The starting design was an antibody Fv that sat against the strands and neighbouring loops of a bacterial KfrB domain-containing protein.

Target: MKQRVLVMNGQRLLQNEQGGQWATSKVDKAGVIKPGIYDIYLAGDADKAKTYAGVIVHADGVSVYQQVGKTLIKHAASDFAKVPGTGIDTSVSYEDGQAHSSSASVKQGRKLSR

Starting design: VH: EVQLVESGGGLVQPGRSLRLSCTASGFTFSKYYMSWVRQAPGKGLEWVAEIRDKDDNYHTEYAESVKGRFTISRDDSKSIVYLQMNSLRTEDTALYYCTRAGFGSGDVGEDDDDYKDVWGKGTTVTVSS VL: DIQMTQSPSSVSASVGDRVTITCRASQSIDELLNWYQQKPGKAPKLLIYAASTLQSGVPSRFSGSGSGTDFTLTISSLQPEDFASYFCQQALKYPSTFGGGTKVEME

A model of the two together, with the target as the first chain:
């Protein structure tokens, strides 16, 4: 079953595809995720030799999905001591296979996109 | 019952001011974005302004046609959204709807009514000499 | 601002007809397109969001399609209660502009 994240009106909508149609299964706040479609079912696995900076668009008990530029990166949730929050601009790096995350450290508080 | 009730419309001369109010009931007002949409007589819909909730620091956005003249605000303790309209022009003549445009913060609920848009009946503003 | 162009501006149709309304955005809006119905003297109501997702309680004769710049609302078999005006709205960027509307009226 394919999943995607739809962001509009400040809302993050988790959608599942059923019979060629998308249906919304969960709604919460978008945080700093820009409006758009995030096809998390197409996310590529993280290269643990890299550091990734971008917004967390979705996390479940298995995976953490991060938008890095135009690319969706999938991290294993089990690699984190604490899974980063959805809708937060996050930096993810790896040491000895363990993921370390931090919030974007540019300024205190969150900037509105646009 | 989820309701939005607008008030404060009327007939005014160009250059004057009005303040519209929209009283909300039947939902957790403080968790929703609120908007104003207007419709000139016999015309289409025009998005006017939006104000976000406290978690988004009450961020506001405006249509270019009203920016600098209109101010959207809210009072979460009273469940009221306002539209202060200054320097009114004849082209501001319209029926003004208050809307609940965005879903609430977090896991507001699984009820279909939490996802639905809500509109008032509107309040009429006529700007004429 | 993203301009939304609807066509036709009006259509005359009979009960049972298939009605198709189009909406074009001046730049790509992905699938972030809403459709509203407005009956005379009433407030609008949302029919479809995100191009193709039906709002709860909306009859299955309504459908939406499209991505990018070109979008379509279809009523597969027009019912008496469907004579109304229909508006698209983009939800990608502020201001969340509406299309000019399409009036569906009895032939």
């Amino acid at each position: 079953m394919k999943q995607r994240v739809l962001v509009m009106n400040g809302q993050r909508l988790l959608q599942n595809e059923q019979g060629g149609q998308w249906a919304t299964s969960k709604v919460d706040k978008a945080g700093v995720i820009k409006p758009g479609i995030y096809d998390i079912y197409l996310a590529g696995d993280a290269d643990k030799a890299k550091t990734y900076a971008g917004v967390i668009v979705h996390a479940d008990g298995v995976s953490v999905y991060q938008q890095v530029g135009k690319t969706l990166i999938k991290h294993a949730a089990s690699d984190f001591a604490k899974v980063p929050g959805t809708g937060i601009d996050t930096s993810v790096s790896y040491e000895d296979g363990q993921a370390h995350s931090s919030s974007a450290s540019v300024k205190q508080g969150r900037k509105l996109s646009r | 019952e989820v309701q939005l009730v607008e008030s404060g419309g009327g007939l005014v001369q160009p250059g004057r001011s009005l303040r519209l109010s929209c009283t909300a009931s039947g939902f957790t007002f403080s968790k929703y974005y609120m908007s104003w949409v207007r419709q000139a007589p016999g015309k289409g819909l025009e998005w006017v302004a939006e104000i976000r909730d406290k978690d988004d620091n009450y961020h506001t956005e405006y249509a270019e046609s009203v920016k600098g003249r209109f101010t959207i605000s809210r009072d979460d303790s009273k469940s009221i959204v306002y539209l202060q309209m200054n320097s009114l022009r004849t082209e501001d003549t319209a029926l003004y709807y208050c809307t609940r445009a965005g879903f609430g913060s977090g896991d507001v609920g699984e009820d279909d009514d939490d996802y639905k848009d809500v509109w008032g009946k509107g309040t009429t503003v006529t700007v004429s000499s | 601002d993203i301009q939304m162009t609807q066509s036709p501006s009006s259509v005359s149709a009979s009960v049972g007809d298939r009605v198709t309304i189009t909406c074009r955005a001046s730049q790509s809006i992905d699938e972030l397109l809403n459709w509203y119905q407005q009956k005379p003297g009433k407030a609008p109501k949302l029919l479809i969001y995100a191009a193709s997702t039906l709002q709860s309680g909306v009859p299955s004769r309504f459908s939406g399609s499209g991505s990018g710049t070109d979008f379509t609302l279809t009523i597969s078999s027009l019912q008496p209660e469907d004579f109304a005006s229909y508006f698209c709205q983009q939800a990608l960027k502020y201001p969340s502009t509406f299309g000019g509307g399409t009036k569906v009226e009895m032939e």

Binder residues are labelled VH or VL, and numbering is sequential along each chain. VL Leu32 lay on a hydrophobic patch formed by target Leu6, Met8, Pro35 and Gly36, with VL Ala50 also on Leu6 and VL Ala91 on Met8. Framework VL Tyr49 touched target Met8 and Leu13 and hydrogen-bonded to Thr24. VL Glu31 formed a salt bridge with target Arg4 and leaned on Ile37.

On the heavy-chain side, VH Tyr33 met target Gly10, VH Asp53 paired with Lys29, VH Phe103 covered Gln11 and Val27, and VH Tyr115 also rested on Val27. All structures and outcomes here are computed predictions, untested by experiment.

## Mutant 1: VH 115 and VL 93

With VH Tyr115 to Asn and VL Lys93 to Gly, the modelled interface was essentially unchanged. The shorter side chain in CDR-H3 let go of target Val27, while VL 93 in CDR-L3 made no steady contact either way. The pose shifted and traded contacts: VH Phe103, for instance, left target Gln11 and gained Leu13 and Thr24. Gains and losses may have cancelled, and the starting design stayed.

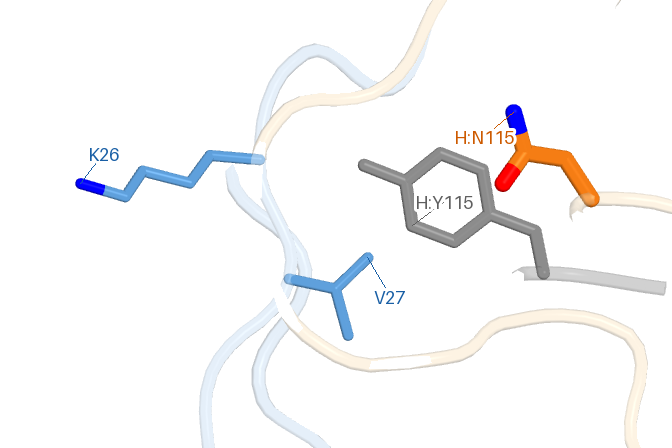
VH Tyr115 to Asn near target Lys26 and Val27, with the old side chain gray, the new one orange and target residues blue. The close-ups each come from a single predicted structure, whose polar contacts are dashed; a bond that most other predictions lack is treated as absent in the text.

## Mutant 2: VH 33

VH Tyr33 to Trp left the modelled interface about where it was. In CDR-H1, the larger ring kept target Gly10 and also reached Asn9, while VH Phe103 picked up Leu13. More aromatic surface against this target loop apparently added little, and the edit was not kept.

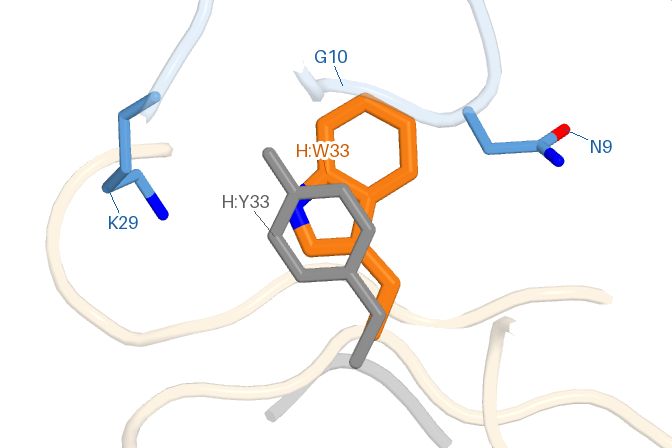
VH Tyr33 to Trp beside target Asn9, Gly10 and Lys29.

## Mutant 3: VL 32 and VL 53

After VL Leu32 to Ile and VL Thr53 to Ser, the modelled interface deteriorated. The isoleucine in CDR-L1 held target Met8 and Gly36 and gained Ile37 but lost Leu6 and Pro35, and VL Ala91 came off Met8. The serine in CDR-L2 hydrogen-bonded to target Gln15, which threonine had only grazed. Branching closer to the backbone may have fitted the hydrophobic patch less well, but the two edits were not separated. Both were dropped.

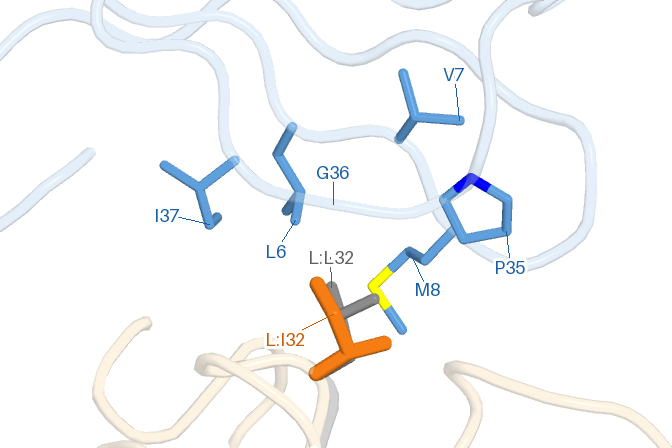
VL Leu32 to Ile among target Leu6, Met8, Pro35, Gly36 and Ile37.

## Mutant 4: VH 33 and VL 91

VH Tyr33 to Thr together with VL Ala91 to Gly improved the modelled interface. The threonine gave up target Gly10 and only brushed Asn9, and the glycine in CDR-L3 exchanged packing on Met8 for glancing contact with Met8 and Pro35. Meanwhile VL Asn34 settled against target Met8. Removing bulk may have let neighbours seat better, though the contacts do not fully explain the gain or assign it to either edit. This became the best design so far.

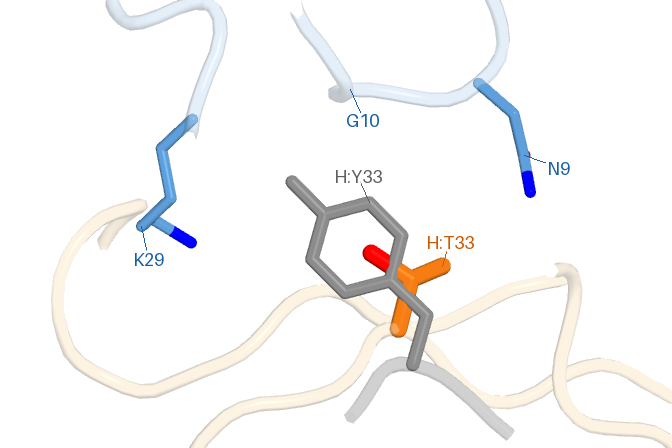
VH Tyr33 to Thr near target Asn9, Gly10 and Lys29.

## Mutant 5: VH 115 and VL 53

VH Tyr115 to Asn came next with VL Thr53 to Asn, and the modelled interface improved. VL Thr53 had by now been hydrogen-bonding to target Gln15; the asparagine instead bonded to Thr24 and the backbone of Trp22. VH Asn115 scarcely reached target Val27, and VL Tyr49 lost a contact with Leu6.

An amide can both donate and accept hydrogen bonds, which suits exposed strand backbone. That makes VL Asn53 a plausible source of the gain, although neither edit was tried alone. Both were carried forward.

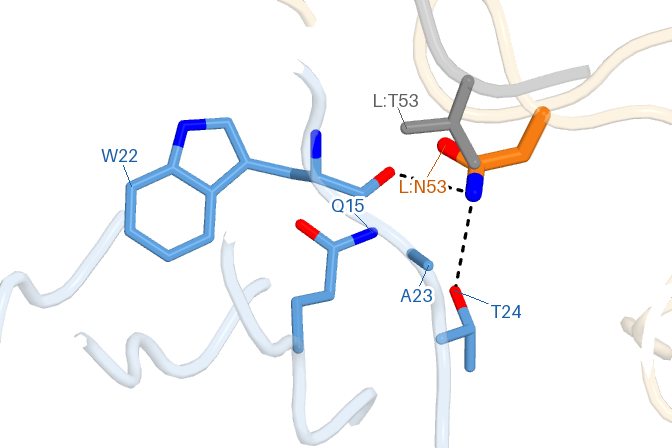
VL Thr53 to Asn alongside target Gln15, Trp22, Ala23 and Thr24.

## Mutant 6: VL 34 and VL 50

With VL Asn34 to Phe and VL Ala50 to Trp, the modelled interface deteriorated sharply. The phenylalanine in CDR-L1 still met target Met8, and the tryptophan in CDR-L2 spread beyond Leu6 to Leu13 and Gln15. But the pose moved, pulling VH Phe103 off target Met8 and Asn9 and VL Leu32 off Pro35. The rings probably overfilled a close-fitting region, and neither was retained.

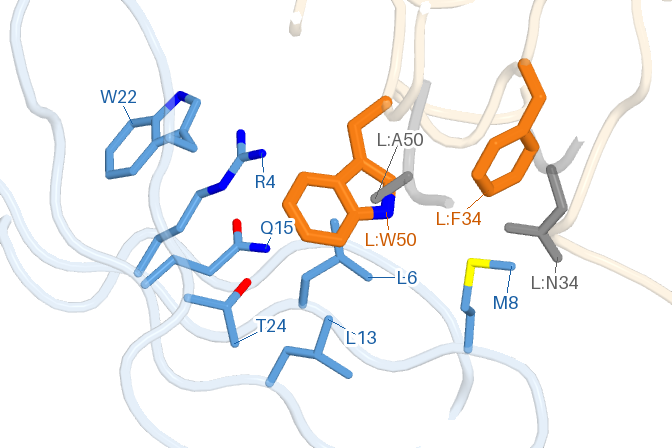
VL Ala50 to Trp and VL Asn34 to Phe with target residues including Leu6, Met8, Leu13 and Gln15.

## Mutant 7: VL 34

VL Asn34 to Arg alone made the modelled interface deteriorate severely. Where asparagine had lain against target Met8, arginine hydrogen-bonded to Asn9. In the shifted pose, VH Asp55 and VH Asp56 gained contacts with target Lys29, but VH Phe103 lost Asn9 and Gln11 and VL Leu32 lost Leu6. A long, charged side chain seemed hard to accommodate beside the methionine, and the asparagine stayed.

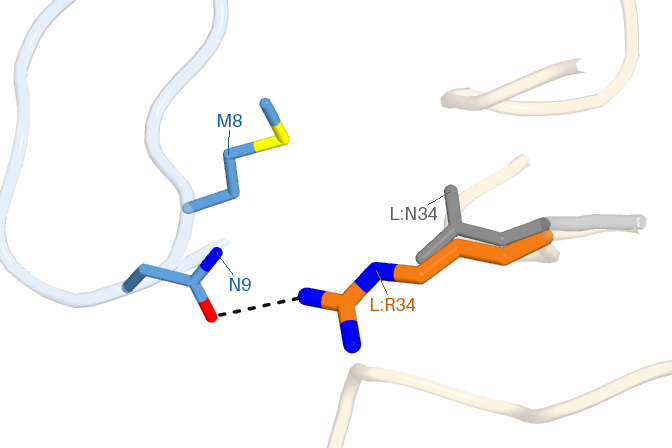
VL Asn34 to Arg near target Met8 and Asn9, with the old binder laid onto the new pose.

## Mutant 8: VH 31

The single edit VH Lys31 to Asn improved the modelled interface. The lysine in CDR-H1 had hardly touched target Lys29, whereas asparagine packed against it, plausibly because two positive charges no longer faced each other. CDR-H3 also gained contacts: the backbone of VH Ala101 hydrogen-bonded to target Gln11, and VH Ser105 met Thr24. This mutant took over as the best design so far.

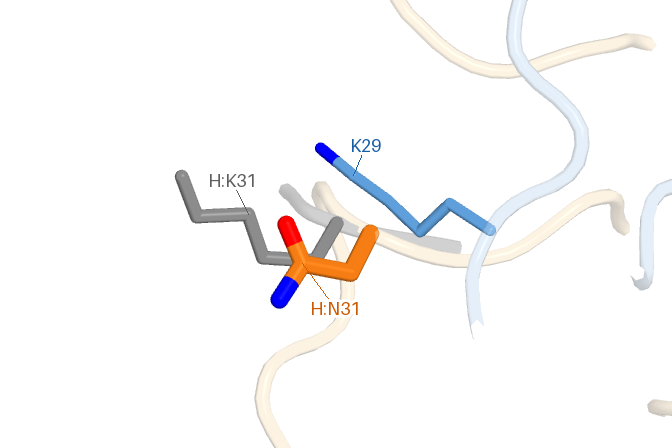
VH Lys31 to Asn next to target Lys29.

## Mutant 9: VL 92

VL Leu92 to Lys made no appreciable difference to the modelled interface. Either side chain merely skimmed target Pro35 and Gly36, suggesting a tolerant position at the rim. Elsewhere VH Asn115 gained a hydrogen bond to target Gln11 while VH Ser105 lost Thr24. The edit was not carried forward.

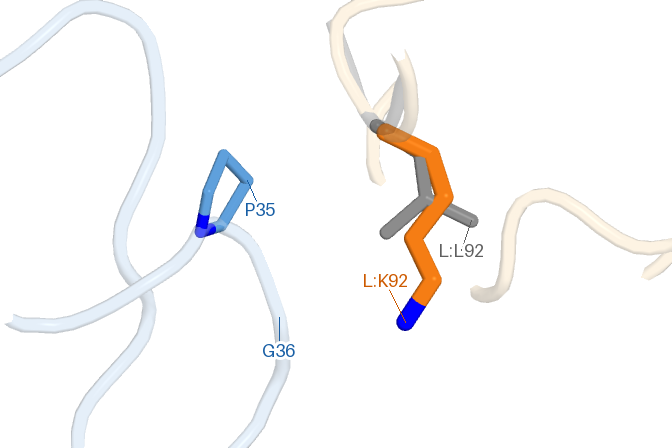
VL Leu92 to Lys beside target Pro35 and Gly36.

## Mutant 10: VH 55 and VL 50

Following VH Asp55 to Gly and VL Ala50 to Lys, the modelled interface deteriorated drastically. The binder could no longer be placed reliably, so there were no new contacts to interpret. In the best design so far, the aspartate in CDR-H2 formed a salt bridge with target Lys29 and the alanine sat on Leu6. Losing that bridge, pushing a charge against the leucine, or both could have been responsible. The pair was discarded.

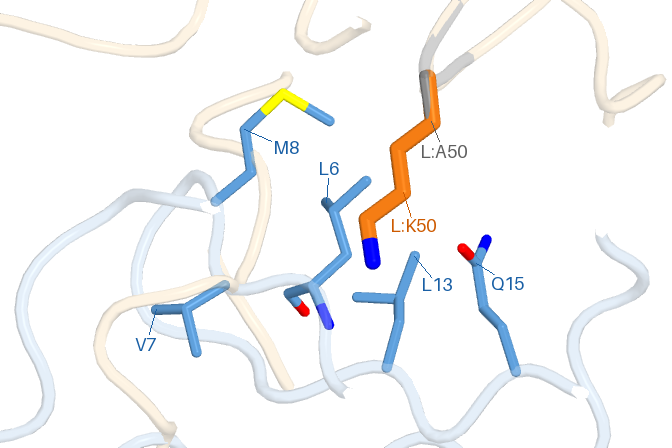
VL Ala50 to Lys, laid onto the earlier design's pose, near target Leu6, Met8, Leu13 and Gln15.

## Mutant 11: VL 32 and VL 50

VL Leu32 to Phe was combined with VL Ala50 to Gln, and the modelled interface deteriorated greatly. No dependable pose emerged. Both original residues had touched target Leu6, with the leucine also covering Met8, Pro35, Gly36 and Ile37. Enlarging two side chains over the same patch may have crowded it, and neither edit was kept.

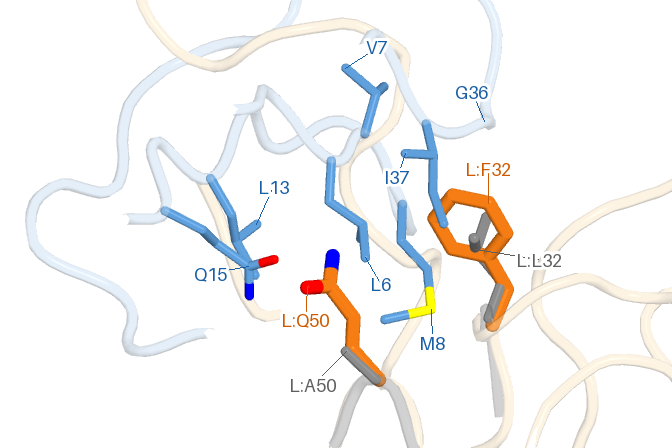
VL Leu32 to Phe and VL Ala50 to Gln, laid onto the earlier design's pose, near target Leu6, Met8, Leu13 and Ile37.

## Mutant 12: VL 31 and VL 53

VL Glu31 to Asp with VL Asn53 to Phe brought a large deterioration in the modelled interface. The aspartate in CDR-L1 stayed on target Ile37 but lost the salt bridge to Arg4, presumably for lack of reach. The phenylalanine rested on target Trp22, but its ring could not replace the hydrogen bond to that residue's backbone. Two polar links disappeared together, so their separate costs are unknown. The best design so far stood.

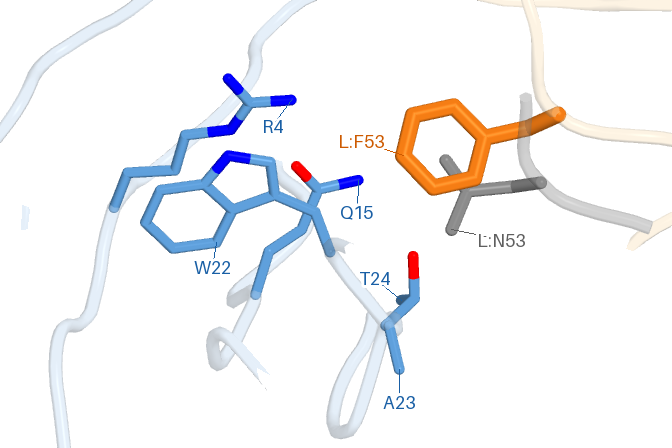
VL Asn53 to Phe near target Arg4, Gln15, Trp22 and Thr24.

## Mutant 13: VH 101 and VH 105

With VH Ala101 to Lys and VH Ser105 to Lys, both in CDR-H3, the modelled interface deteriorated steeply. VH Lys101 kept target Asn9 but lost the backbone hydrogen bond to Gln11, and VH Lys105 left Thr24 and Ser25 for a salt bridge with Asp28. As the pose shifted, target Lys29 swapped VH Asp55 for VH Asp53 and VH Asp56. VH Phe103 gained a backbone hydrogen bond to target Gln11 but came off Met8 and Asn9. The new salt bridges apparently did not repay the disturbed packing, and both edits were dropped.

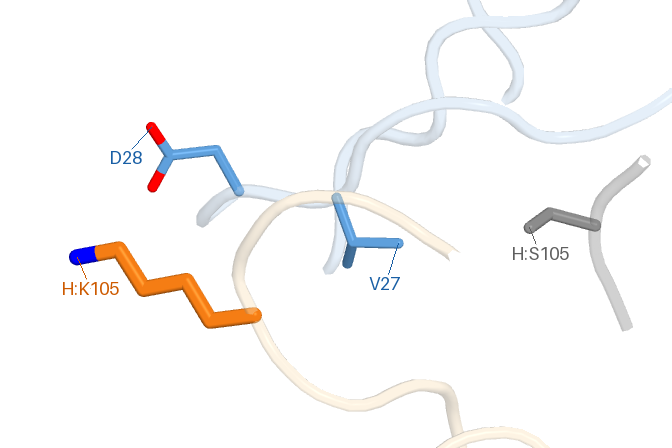
VH Ser105 to Lys near target Val27 and Asp28, with the old binder laid onto the new pose.

## Mutant 14: VH 31 and VL 32

After VH Asn31 to Lys and VL Leu32 to Phe, the modelled interface deteriorated severely, leaving the pose too uncertain to read. The first edit undid the favorable change beside target Lys29, and the second put a rigid ring where leucine had spanned the hydrophobic patch. Both mutants carrying VL Phe32 lacked a reliable pose, which casts suspicion on it, though it never appeared alone. Neither edit was retained.

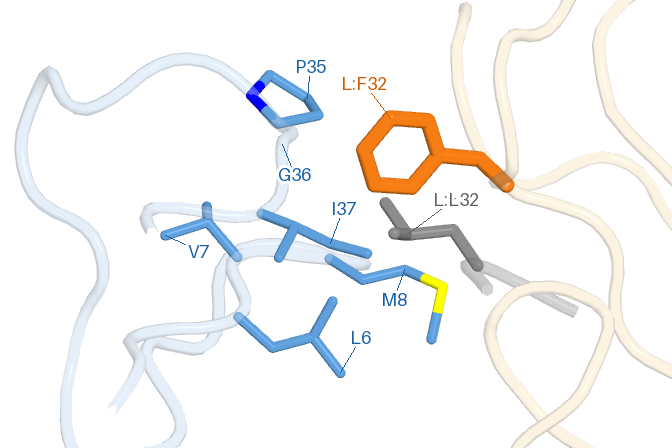
VL Leu32 to Phe among target Leu6, Met8, Pro35, Gly36 and Ile37.

## The resulting design

Mutant 8 was the best overall, with a confidently predicted interface far better than the starting one. It carried VH Lys31 to Asn, VH Tyr33 to Thr, VH Tyr115 to Asn, VL Thr53 to Asn and VL Ala91 to Gly.

Final design: VH: EVQLVESGGGLVQPGRSLRLSCTASGFTFSNYTMSWVRQAPGKGLEWVAEIRDKDDNYHTEYAESVKGRFTISRDDSKSIVYLQMNSLRTEDTALYYCTRAGFGSGDVGEDDDDNKDVWGKGTTVTVSS VL: DIQMTQSPSSVSASVGDRVTITCRASQSIDELLNWYQQKPGKAPKLLIYAASNLQSGVPSRFSGSGSGTDFTLTISSLQPEDFASYFCQQGLKYPSTFGGGTKVEME

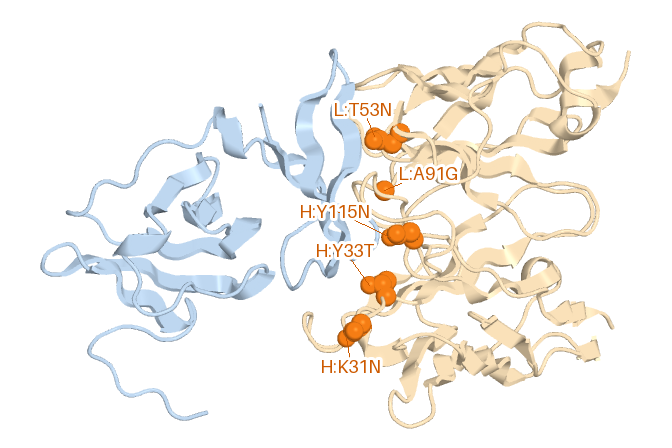
The whole final complex, with the target pale blue, the binder pale orange and side chains that differ from the start as orange spheres.

## What the target wants

The predictions favored a close fit over target Leu6, Met8 and Leu13: leucine at VL 32, a small alanine at VL 50 and a compact, neutral asparagine at VL 34, flanked by the rings of VL Tyr49 and VH Phe103, which were never varied. Around that core they favored polar groups with suitable reach, namely VL Glu31 for target Arg4 and VL Asn53 for the backbone of Trp22. Target Lys29 was best served by a neutral VH Asn31 with acidic VH Asp55 nearby. In CDR-H3, the small VH Ala101, VH Ser105 and VH Gly106 lay close to the target, and the loop's backbone hydrogen-bonded to Gln11 and Thr24.

Aromatic side chains at VH 33 and VH 115 appeared dispensable, and VL 92 tolerated a charge. The clearest things to avoid were arginine at VL 34 and lysine at VH 31. Paired edits also argued against larger residues at VL 32, VL 34 and VL 50, lysines at VH 101 and VH 105, and giving up the polar links at the rim. Added contacts or salt bridges brought no predicted benefit when they displaced the core packing.